A nanobody against a Vibrio DUF2218 protein

The target is a DUF2218 domain-containing protein from Vibrio, and the sequence here may be just one domain of it. The site is mostly helical, running over His23, Arg26 and Lys27 and the stretch from Lys68 to Phe81, with Val28, Phe41 and Pro42 alongside.

Target sequence: MIKLWANVETAKAEKYQTVMTRHFQRKVEVIWNENEACVYFPTGIGYLTVTDNLLQIRCESETEEKLKIVQSVLESHFHQFTHRENLALEWHTLK

Starting binder, a 115-residue nanobody: QVQLVESGGGLVQAGGSLRLSCAASGFSIDWYPMYWYRQAPGKEREWVAAIDEDGDDTEYADSVKGRFTISRDNAKNTVYLQMNSLKPEDTAVYYCYVKMLGKYWGQGTQVTVSA

Structure prediction before any mutation:
């Protein structure tokens, strides 16, 4: 599994997690575990975790190609729902 | 390779209508919100409309609300902008836009509205 993560600090972390998760739940299976939503895309898995004012977005997939698809879908929707706050994701490889 | 190609622009009299199309290639639009922007000469590019990947949620700039309608046909990998009750102030180059990992713009289509 190849894994990526990005953190963003915002007072609206829980709101963004909720909005993104509810959006994806209309199309794919979403499983909640306390403060984390697990989103099962056809091409891999996305995770949205909130701790206080921190939103962590993670994704994993079998191949780099599929991982880029999951990452780009997460990025695109983050951009859509957070554009008024002018936030940006910086992605890192997870060891 | 991600590409967006706009079409349907032209010259129209005030009060008229035009329908713009944005054909996407190199990716499926199924999972991505899509946008229209426009830029008048000497002005900054401005947002016009947005649509989510299912078409359930649309949003418009105040200057075009009630006159413009964004839509999509995911089977054709195409986004549309129906522009009604056109005004000279709507004269601009119209751009299709998508945010994926990067930002992707089409080359634009000219819309000119004469008085």
């Amino acid at each position: 599994m190849i894994k990526l993560w990005a953190n963003v600090e915002t007072a609206k972390a829980e709101k963004y997690q909720t909005v993104m998760t509810r959006h994806f739940q209309r199309k794919v299976e979403v499983i909640w575990n306390e403060n984390e939503a697990c989103v099962y895309f056809p091409t891999g898995i996305g995770y949205l975790t909130v701790t206080d004012n921190l939103l962590q977005i993670r994704c994993e997939s079998e191949t780099e190609e599929k991982l880029k698809i999951v990452q780009s879908v997460l990025e695109s929707h983050f951009h859509q729902f957070t554009h008024r706050e002018n936030l940006a994701l910086e992605w890192h490889t997870l060891k | 390779q991600v590409q967006l190609v706009e079409s349907g622009g032209g010259l129209v009299q005030a009060g008229g209508s035009l329908r713009l199309s944005c054909a996407a290639s190199g990716f499926s639009i199924d999972w991505y919100p899509m946008y229209w922007y426009r830029q008048a000469p000497g002005k900054e590019r401005e947002w016009v409309a947005a649509i989510d990947e299912d078409g359930d949620d649309t949003e418009y700039a105040d200057s075009v609300k009630g006159r413009f309608t964004i839509s999509r046909d995911n089977a054709k990998n195409t986004v549309y902008l129906q522009m009604n009750s056109l005004k000279p102030e709507d004269t601009a180059v119209y751009y299709c836009y998508v945010k994926m990992l990067g930002k992707y713009w089409g080359q634009g289509t000219q819309v000119t509205v004469s008085a």

Numbering is sequential along each chain, not by an antibody scheme. The structures are computed, and every effect on binding is an estimate untested by experiment. Each design mutates the best design so far, initially the starting binder, and is compared with it.

We begin with Y32L and Y97S. The binder's Tyr32, in CDR1, hydrogen-bonds to target Ser72 and lies against Ser72, Val73 and Ser76, while its Tyr97, in CDR3, only grazes His79. This variant is predicted to bind less tightly and is set aside. Leu32 still meets Ser72 and Val73 but loses the hydrogen bond and Ser76, and Ser97 has no steady partner. The missing aromatic ring and hydroxyl at 32 are the likelier cause.

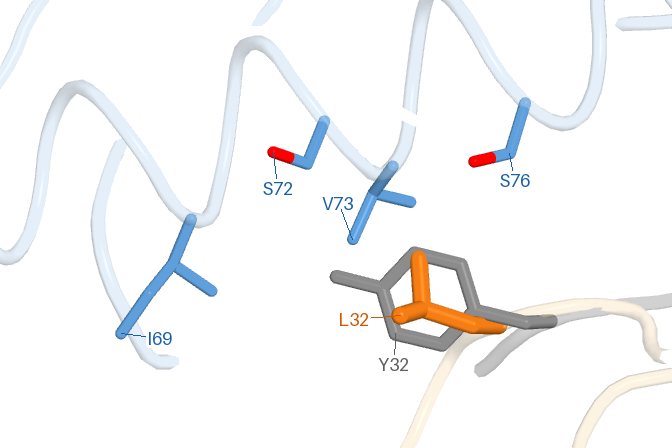
Y32L beside target Ile69, Ser72, Val73 and Ser76, with the old side chain gray, the new one orange and the target's residues blue. These views use one predicted model apiece and draw its polar contacts as dashes; the text counts only contacts that most of the models share.

Y32A and Y97R replace the same tyrosines, one bonded to target Ser72, the other brushing His79. Against the starting binder, this design ranks far lower for predicted binding. It has no reliable docked structure, so I can only suggest that alanine leaves too little to cover the helix; the arginine may also contribute.

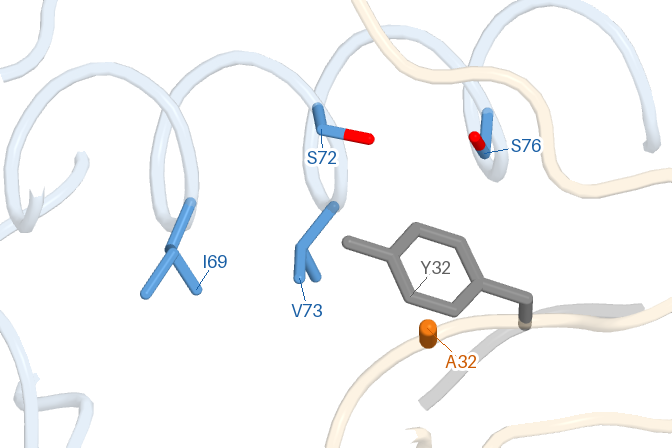
Y32A beside target Ile69, Ser72, Val73 and Ser76.

K99Y and M100N both fall in CDR3. The binder's Lys99 forms a salt bridge with target Glu75, rests on His79 and makes a backbone hydrogen bond with Ser76; its Met100 lightly touches Ser72, Glu75 and Ser76. The pair is expected to make a far looser binder and is dropped. The complex is too uncertain to say which mutation is responsible.

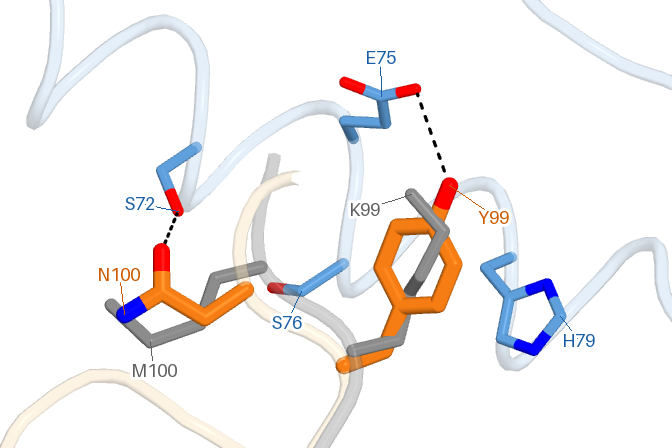
K99Y and M100N beside target Ser72, Glu75, Ser76 and His79.

In CDR2, D52T and D56N remove acidic groups. The binder's Asp52 sits against target His23 and pairs with Arg26, which Asp56 just skims. In the model, these mutations appear to impair binding, and neither is kept. Thr52 retains only His23, Asn56 has no stable contact, and the binder's Asp54 loses its salt bridge to Lys27. Probably charge pairing has been surrendered with nothing gained in exchange.

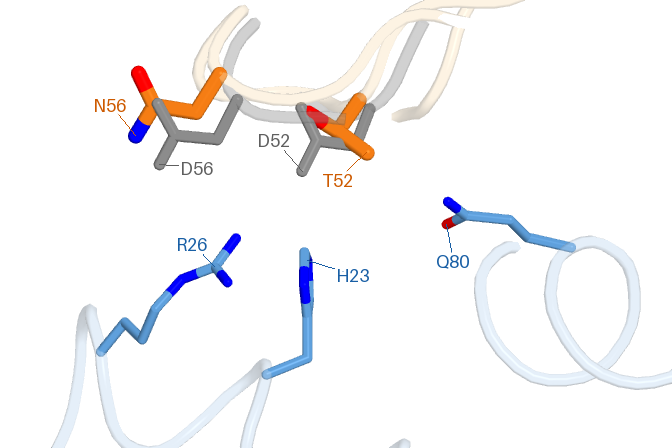
D52T and D56N beside target His23, Arg26 and Gln80.

Next come E53D and K99Y. The binder's Glu53, in CDR2, hydrogen-bonds to target His23 and His77 and leans on Lys27, while its Lys99 pairs with Glu75. Introduce both and predicted binding improves, making this the best design so far. Asp53 keeps the histidine bonds and forms a salt bridge to Lys27, which the binder's Asp54 gives up. Tyr99 hydrogen-bonds to Glu75, lies against Glu75 and His79, and retains the backbone bond with Ser76. The shorter acid and broad ring plausibly fit better, though their shares cannot be separated. Since tyrosine can work here, M100N becomes the main suspect in the earlier pairing.

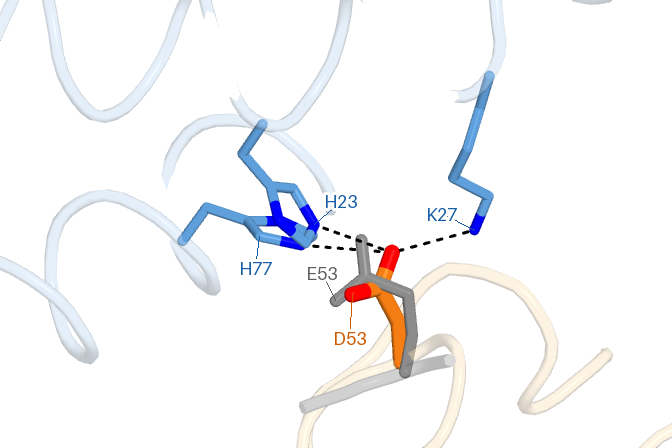
E53D beside target His23, Lys27 and His77.

D30Q and L101S act on CDR1 and CDR3. The binder's Asp30 makes a backbone hydrogen bond with target Lys27, and its Leu101 covers Gln71, Ser72 and Glu75. This variant is computed to bind less tightly and goes no further. Gln30 preserves the backbone bond, but Ser101 scarcely reaches Ser72 and Glu75. Lost nonpolar cover is the simplest explanation, although the charge removed at 30 could matter too.

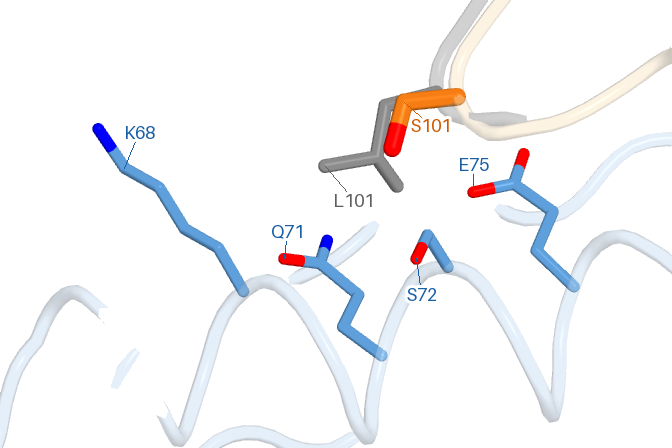
L101S beside target Lys68, Gln71, Ser72 and Glu75.

Y32I and D53G replace the binder's tyrosine on target Ser72, Val73 and Ser76, and its aspartate bonded to His23, Lys27 and His77. Compared with the best design so far, this one ranks far lower in predicted binding and is discarded. The model cannot place it with confidence. Neither new side chain can hydrogen-bond, so either loss might be responsible.

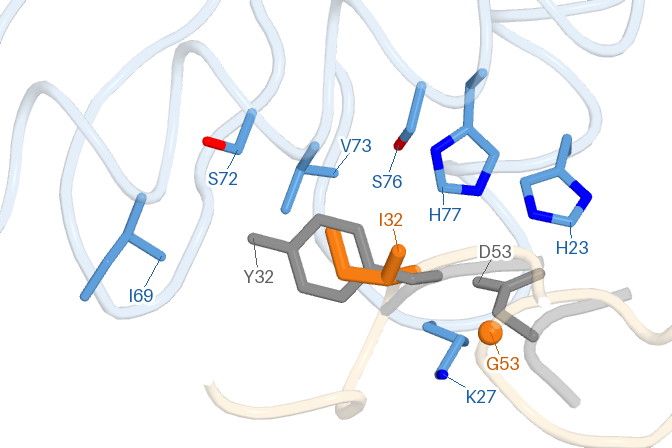
Y32I and D53G beside target His23, Lys27, Ile69, Ser72, Val73, Ser76 and His77.

Y32S and D54P alter that same tyrosine and the binder's Asp54, now paired with target Arg26. They are predicted to make a much looser binder, again without a dependable structure, and are left behind. Serine is probably too short to stand in for tyrosine, and proline may distort CDR2.

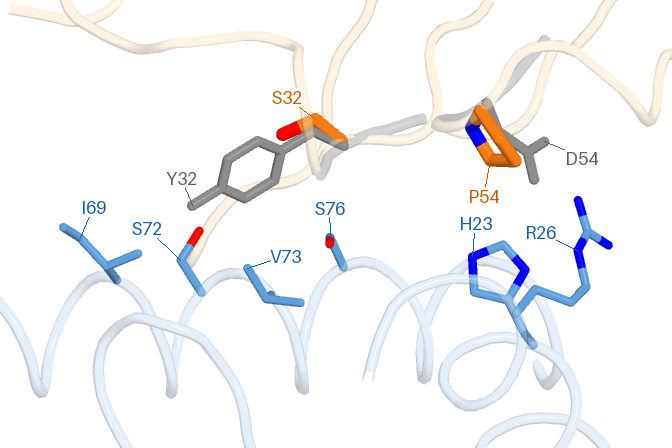
Y32S and D54P beside target His23, Arg26, Ile69, Ser72, Val73 and Ser76.

D52Y and D54A also remove charge from CDR2. By now the binder's Asp52 only brushes target His23, Arg26 and Gln80, while its Asp54 holds the salt bridge to Arg26. The mutations appear to improve modeled binding, and both carry forward. Tyr52 settles against Gln80. Ala54 tucks against Arg26 and Lys27, with a backbone hydrogen bond to Arg26, and the binder's Asp53 adds a backbone bond with Lys27 and closer contact with His77. I infer that a snugger loop outweighs the lost salt bridge.

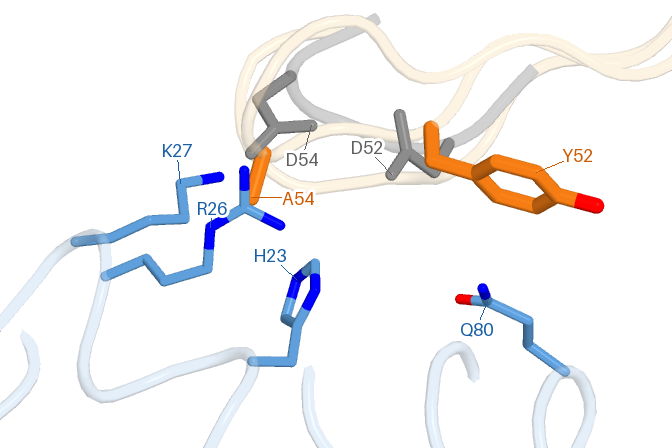
D52Y and D54A beside target His23, Arg26, Lys27 and Gln80.

Y52W and L101V enlarge the binder's ring on target Gln80 and shorten its leucine on Gln71, Ser72 and Glu75. The result is a predicted decline in binding, so Tyr52 and Leu101 stay. Trp52 spreads over His77, Gln80 and Phe81, and the binder's Tyr35 gains a hydrogen bond to Gln80, but its Pro33 loses that residue and Val101 no longer reaches Glu75. Those losses may outweigh the gains, though the contacts do not settle it.

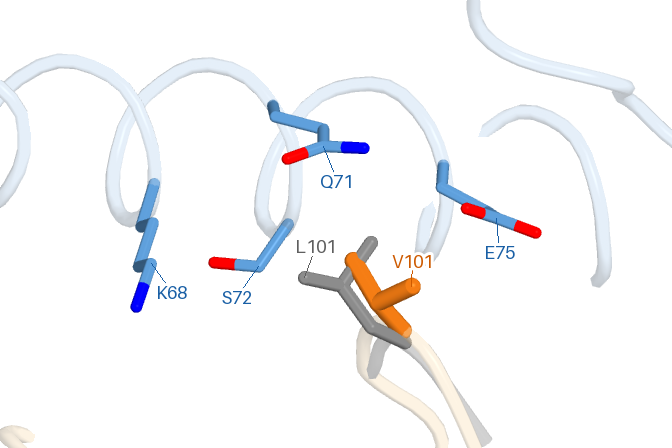
L101V beside target Lys68, Gln71, Ser72 and Glu75.

D30E and P33I are both in CDR1, where the binder's Asp30 has its backbone bond with target Lys27 and Pro33 rests on His77 and Gln80. This variant is predicted to bind more tightly and becomes the best design so far. Glu30 and Ile33 keep the same partners, while the binder's Tyr35 now contacts and hydrogen-bonds to Gln80 and its Tyr52 reaches His23. The benefit may come from neighbors seating better, but neither mutation can be credited alone.

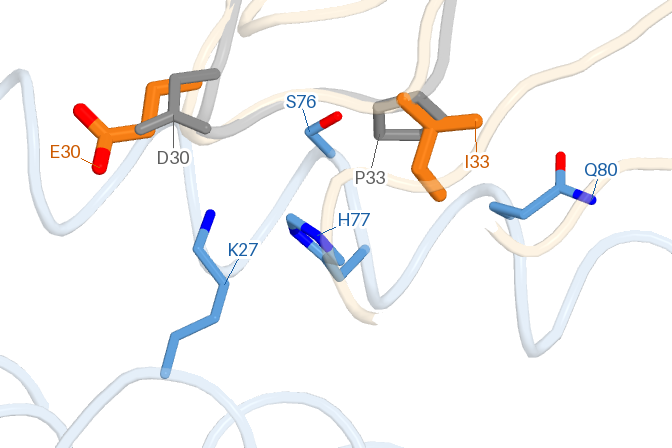
D30E and P33I beside target Lys27, Ser76, His77 and Gln80.

Y99F and L101Q remove the binder's hydroxyl bonded to target Glu75 and make its leucine on Gln71, Ser72 and Glu75 polar. Set against the best design so far, this design ranks far lower for computed binding and is not retained. The nanobody docks differently, with Phe99 on target Gln80 and His83 and Gln101 lacking a steady partner. The original side chains probably help fix CDR3 on the helix.

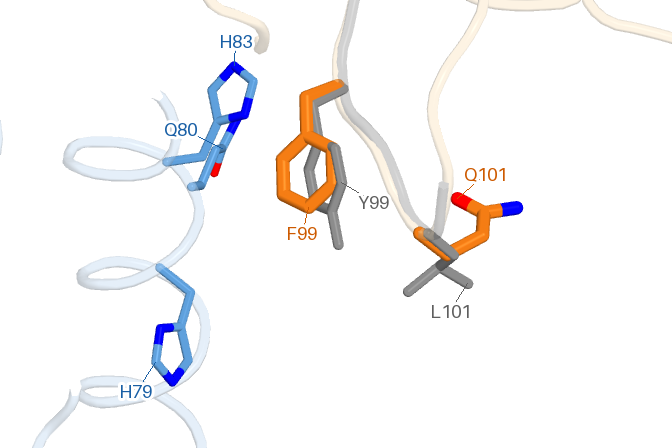
Y99F and L101Q, with the old binder laid onto the new pose, beside target His79, Gln80 and His83.

Y99H and L101F revisit the binder's tyrosine on target Glu75 and His79 and its leucine on Gln71, Ser72 and Glu75. They are expected to loosen binding greatly and are dropped. His99 hydrogen-bonds to Glu75 and His79, and Phe101 covers Lys68, Gln71 and Ser72, so local contacts hardly explain the drop. Elsewhere, the binder's Trp31 loses Phe41 and its Ala54 loses packing against Arg26, perhaps reflecting a poorer overall fit.

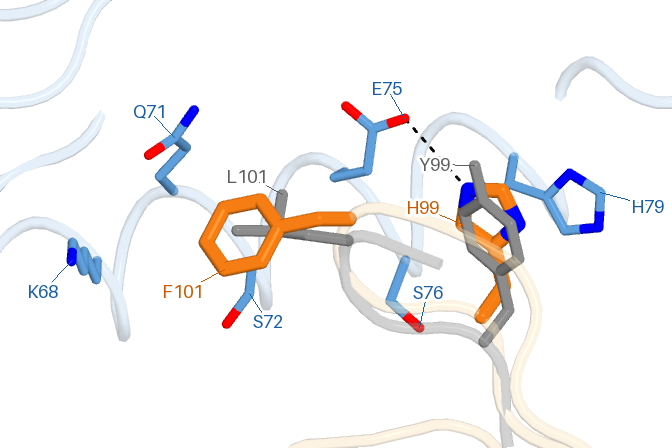
Y99H and L101F beside target Lys68, Gln71, Ser72, Glu75, Ser76 and His79.

A54R and G55A enlarge neighboring CDR2 residues. The binder's Ala54 nestles against target Arg26 and Lys27, and its Gly55 grazes Arg26. Modeled binding appears severely impaired, and both are rejected. Arg54 brings positive charge close to Arg26, Ala55 makes no stable contact, and the binder's Asp53 loses its salt bridge to Lys27. Repulsion is the likely cause, though losing glycine could also strain the loop.

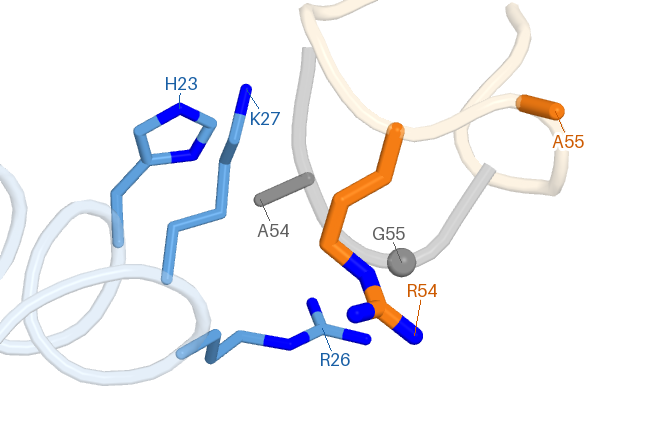
A54R and G55A beside target His23, Arg26 and Lys27.

S28T in CDR1 and G102E in CDR3 change binder residues with no steady target contact. Introduce them and there is essentially no shift in predicted binding, so the best design so far stands. The replacements find no steady partners either, which presumably explains the indifference.

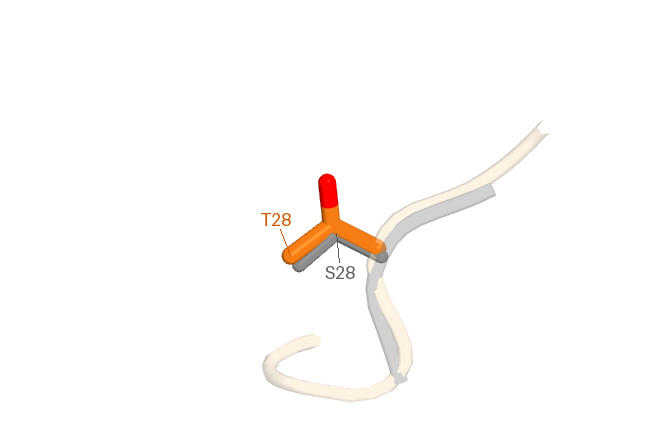
S28T, with no target residue close enough to be drawn.

Y52D and A54D restore the starting aspartates. The binder's Tyr52 currently touches target His23, Gln80 and Phe81 and hydrogen-bonds to Gln80, while its Ala54 lies against Arg26 and Lys27. This variant is predicted to bind far less tightly and is set aside. Asp52 pairs with Arg26, but Asp54 finds no stable partner and the binder's Asp53 loses its backbone bond with Lys27. Extra negative charge seems a poor substitute for close fit.

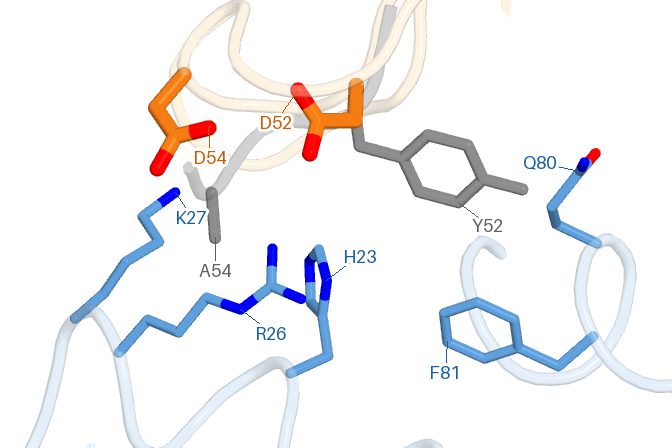
Y52D and A54D beside target His23, Arg26, Lys27, Gln80 and Phe81.

The best design overall carries D30E, P33I, D52Y, E53D, D54A and K99Y. It is predicted to bind far better than the starting nanobody, with a confidently modeled interface.

Final sequence: QVQLVESGGGLVQAGGSLRLSCAASGFSIEWYIMYWYRQAPGKEREWVAAIYDAGDDTEYADSVKGRFTISRDNAKNTVYLQMNSLKPEDTAVYYCYVYMLGKYWGQGTQVTVSA

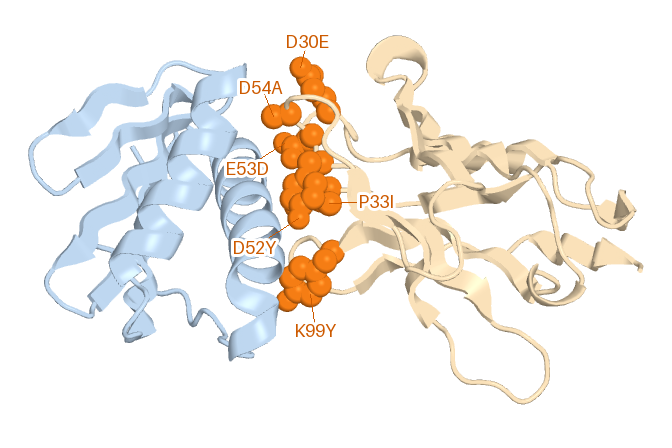
The final complex, with the target pale blue, the binder pale orange and side chains that differ from the start as orange spheres.

Along the target's Gln71 to Phe81 stretch, the predictions favor rings that both pack and hydrogen-bond: binder Tyr32 at Ser72, Tyr99 at Glu75, and Tyr35 and Tyr52 at Gln80. They also favor medium-sized nonpolar side chains, with binder Leu101 over Gln71, Ser72 and Glu75, and Ile33 over His77 and Gln80. The binder's Trp31 covers Lys27, Val28, Phe41 and Pro42, but is never varied.

At the target's basic patch, the models favor well-placed acids and a close-fitting backbone. Binder Asp53 engages His23, Lys27 and His77, Asp57 pairs with Arg26, Glu30 makes a backbone bond with Lys27, and a small Ala54 lets the loop sit close. They disfavor positive charge beside target Arg26, aspartates at both binder positions 52 and 54, and the tested replacements of binder Tyr32 and Leu101. Because every design changes a pair of residues, these single-position preferences remain inferences.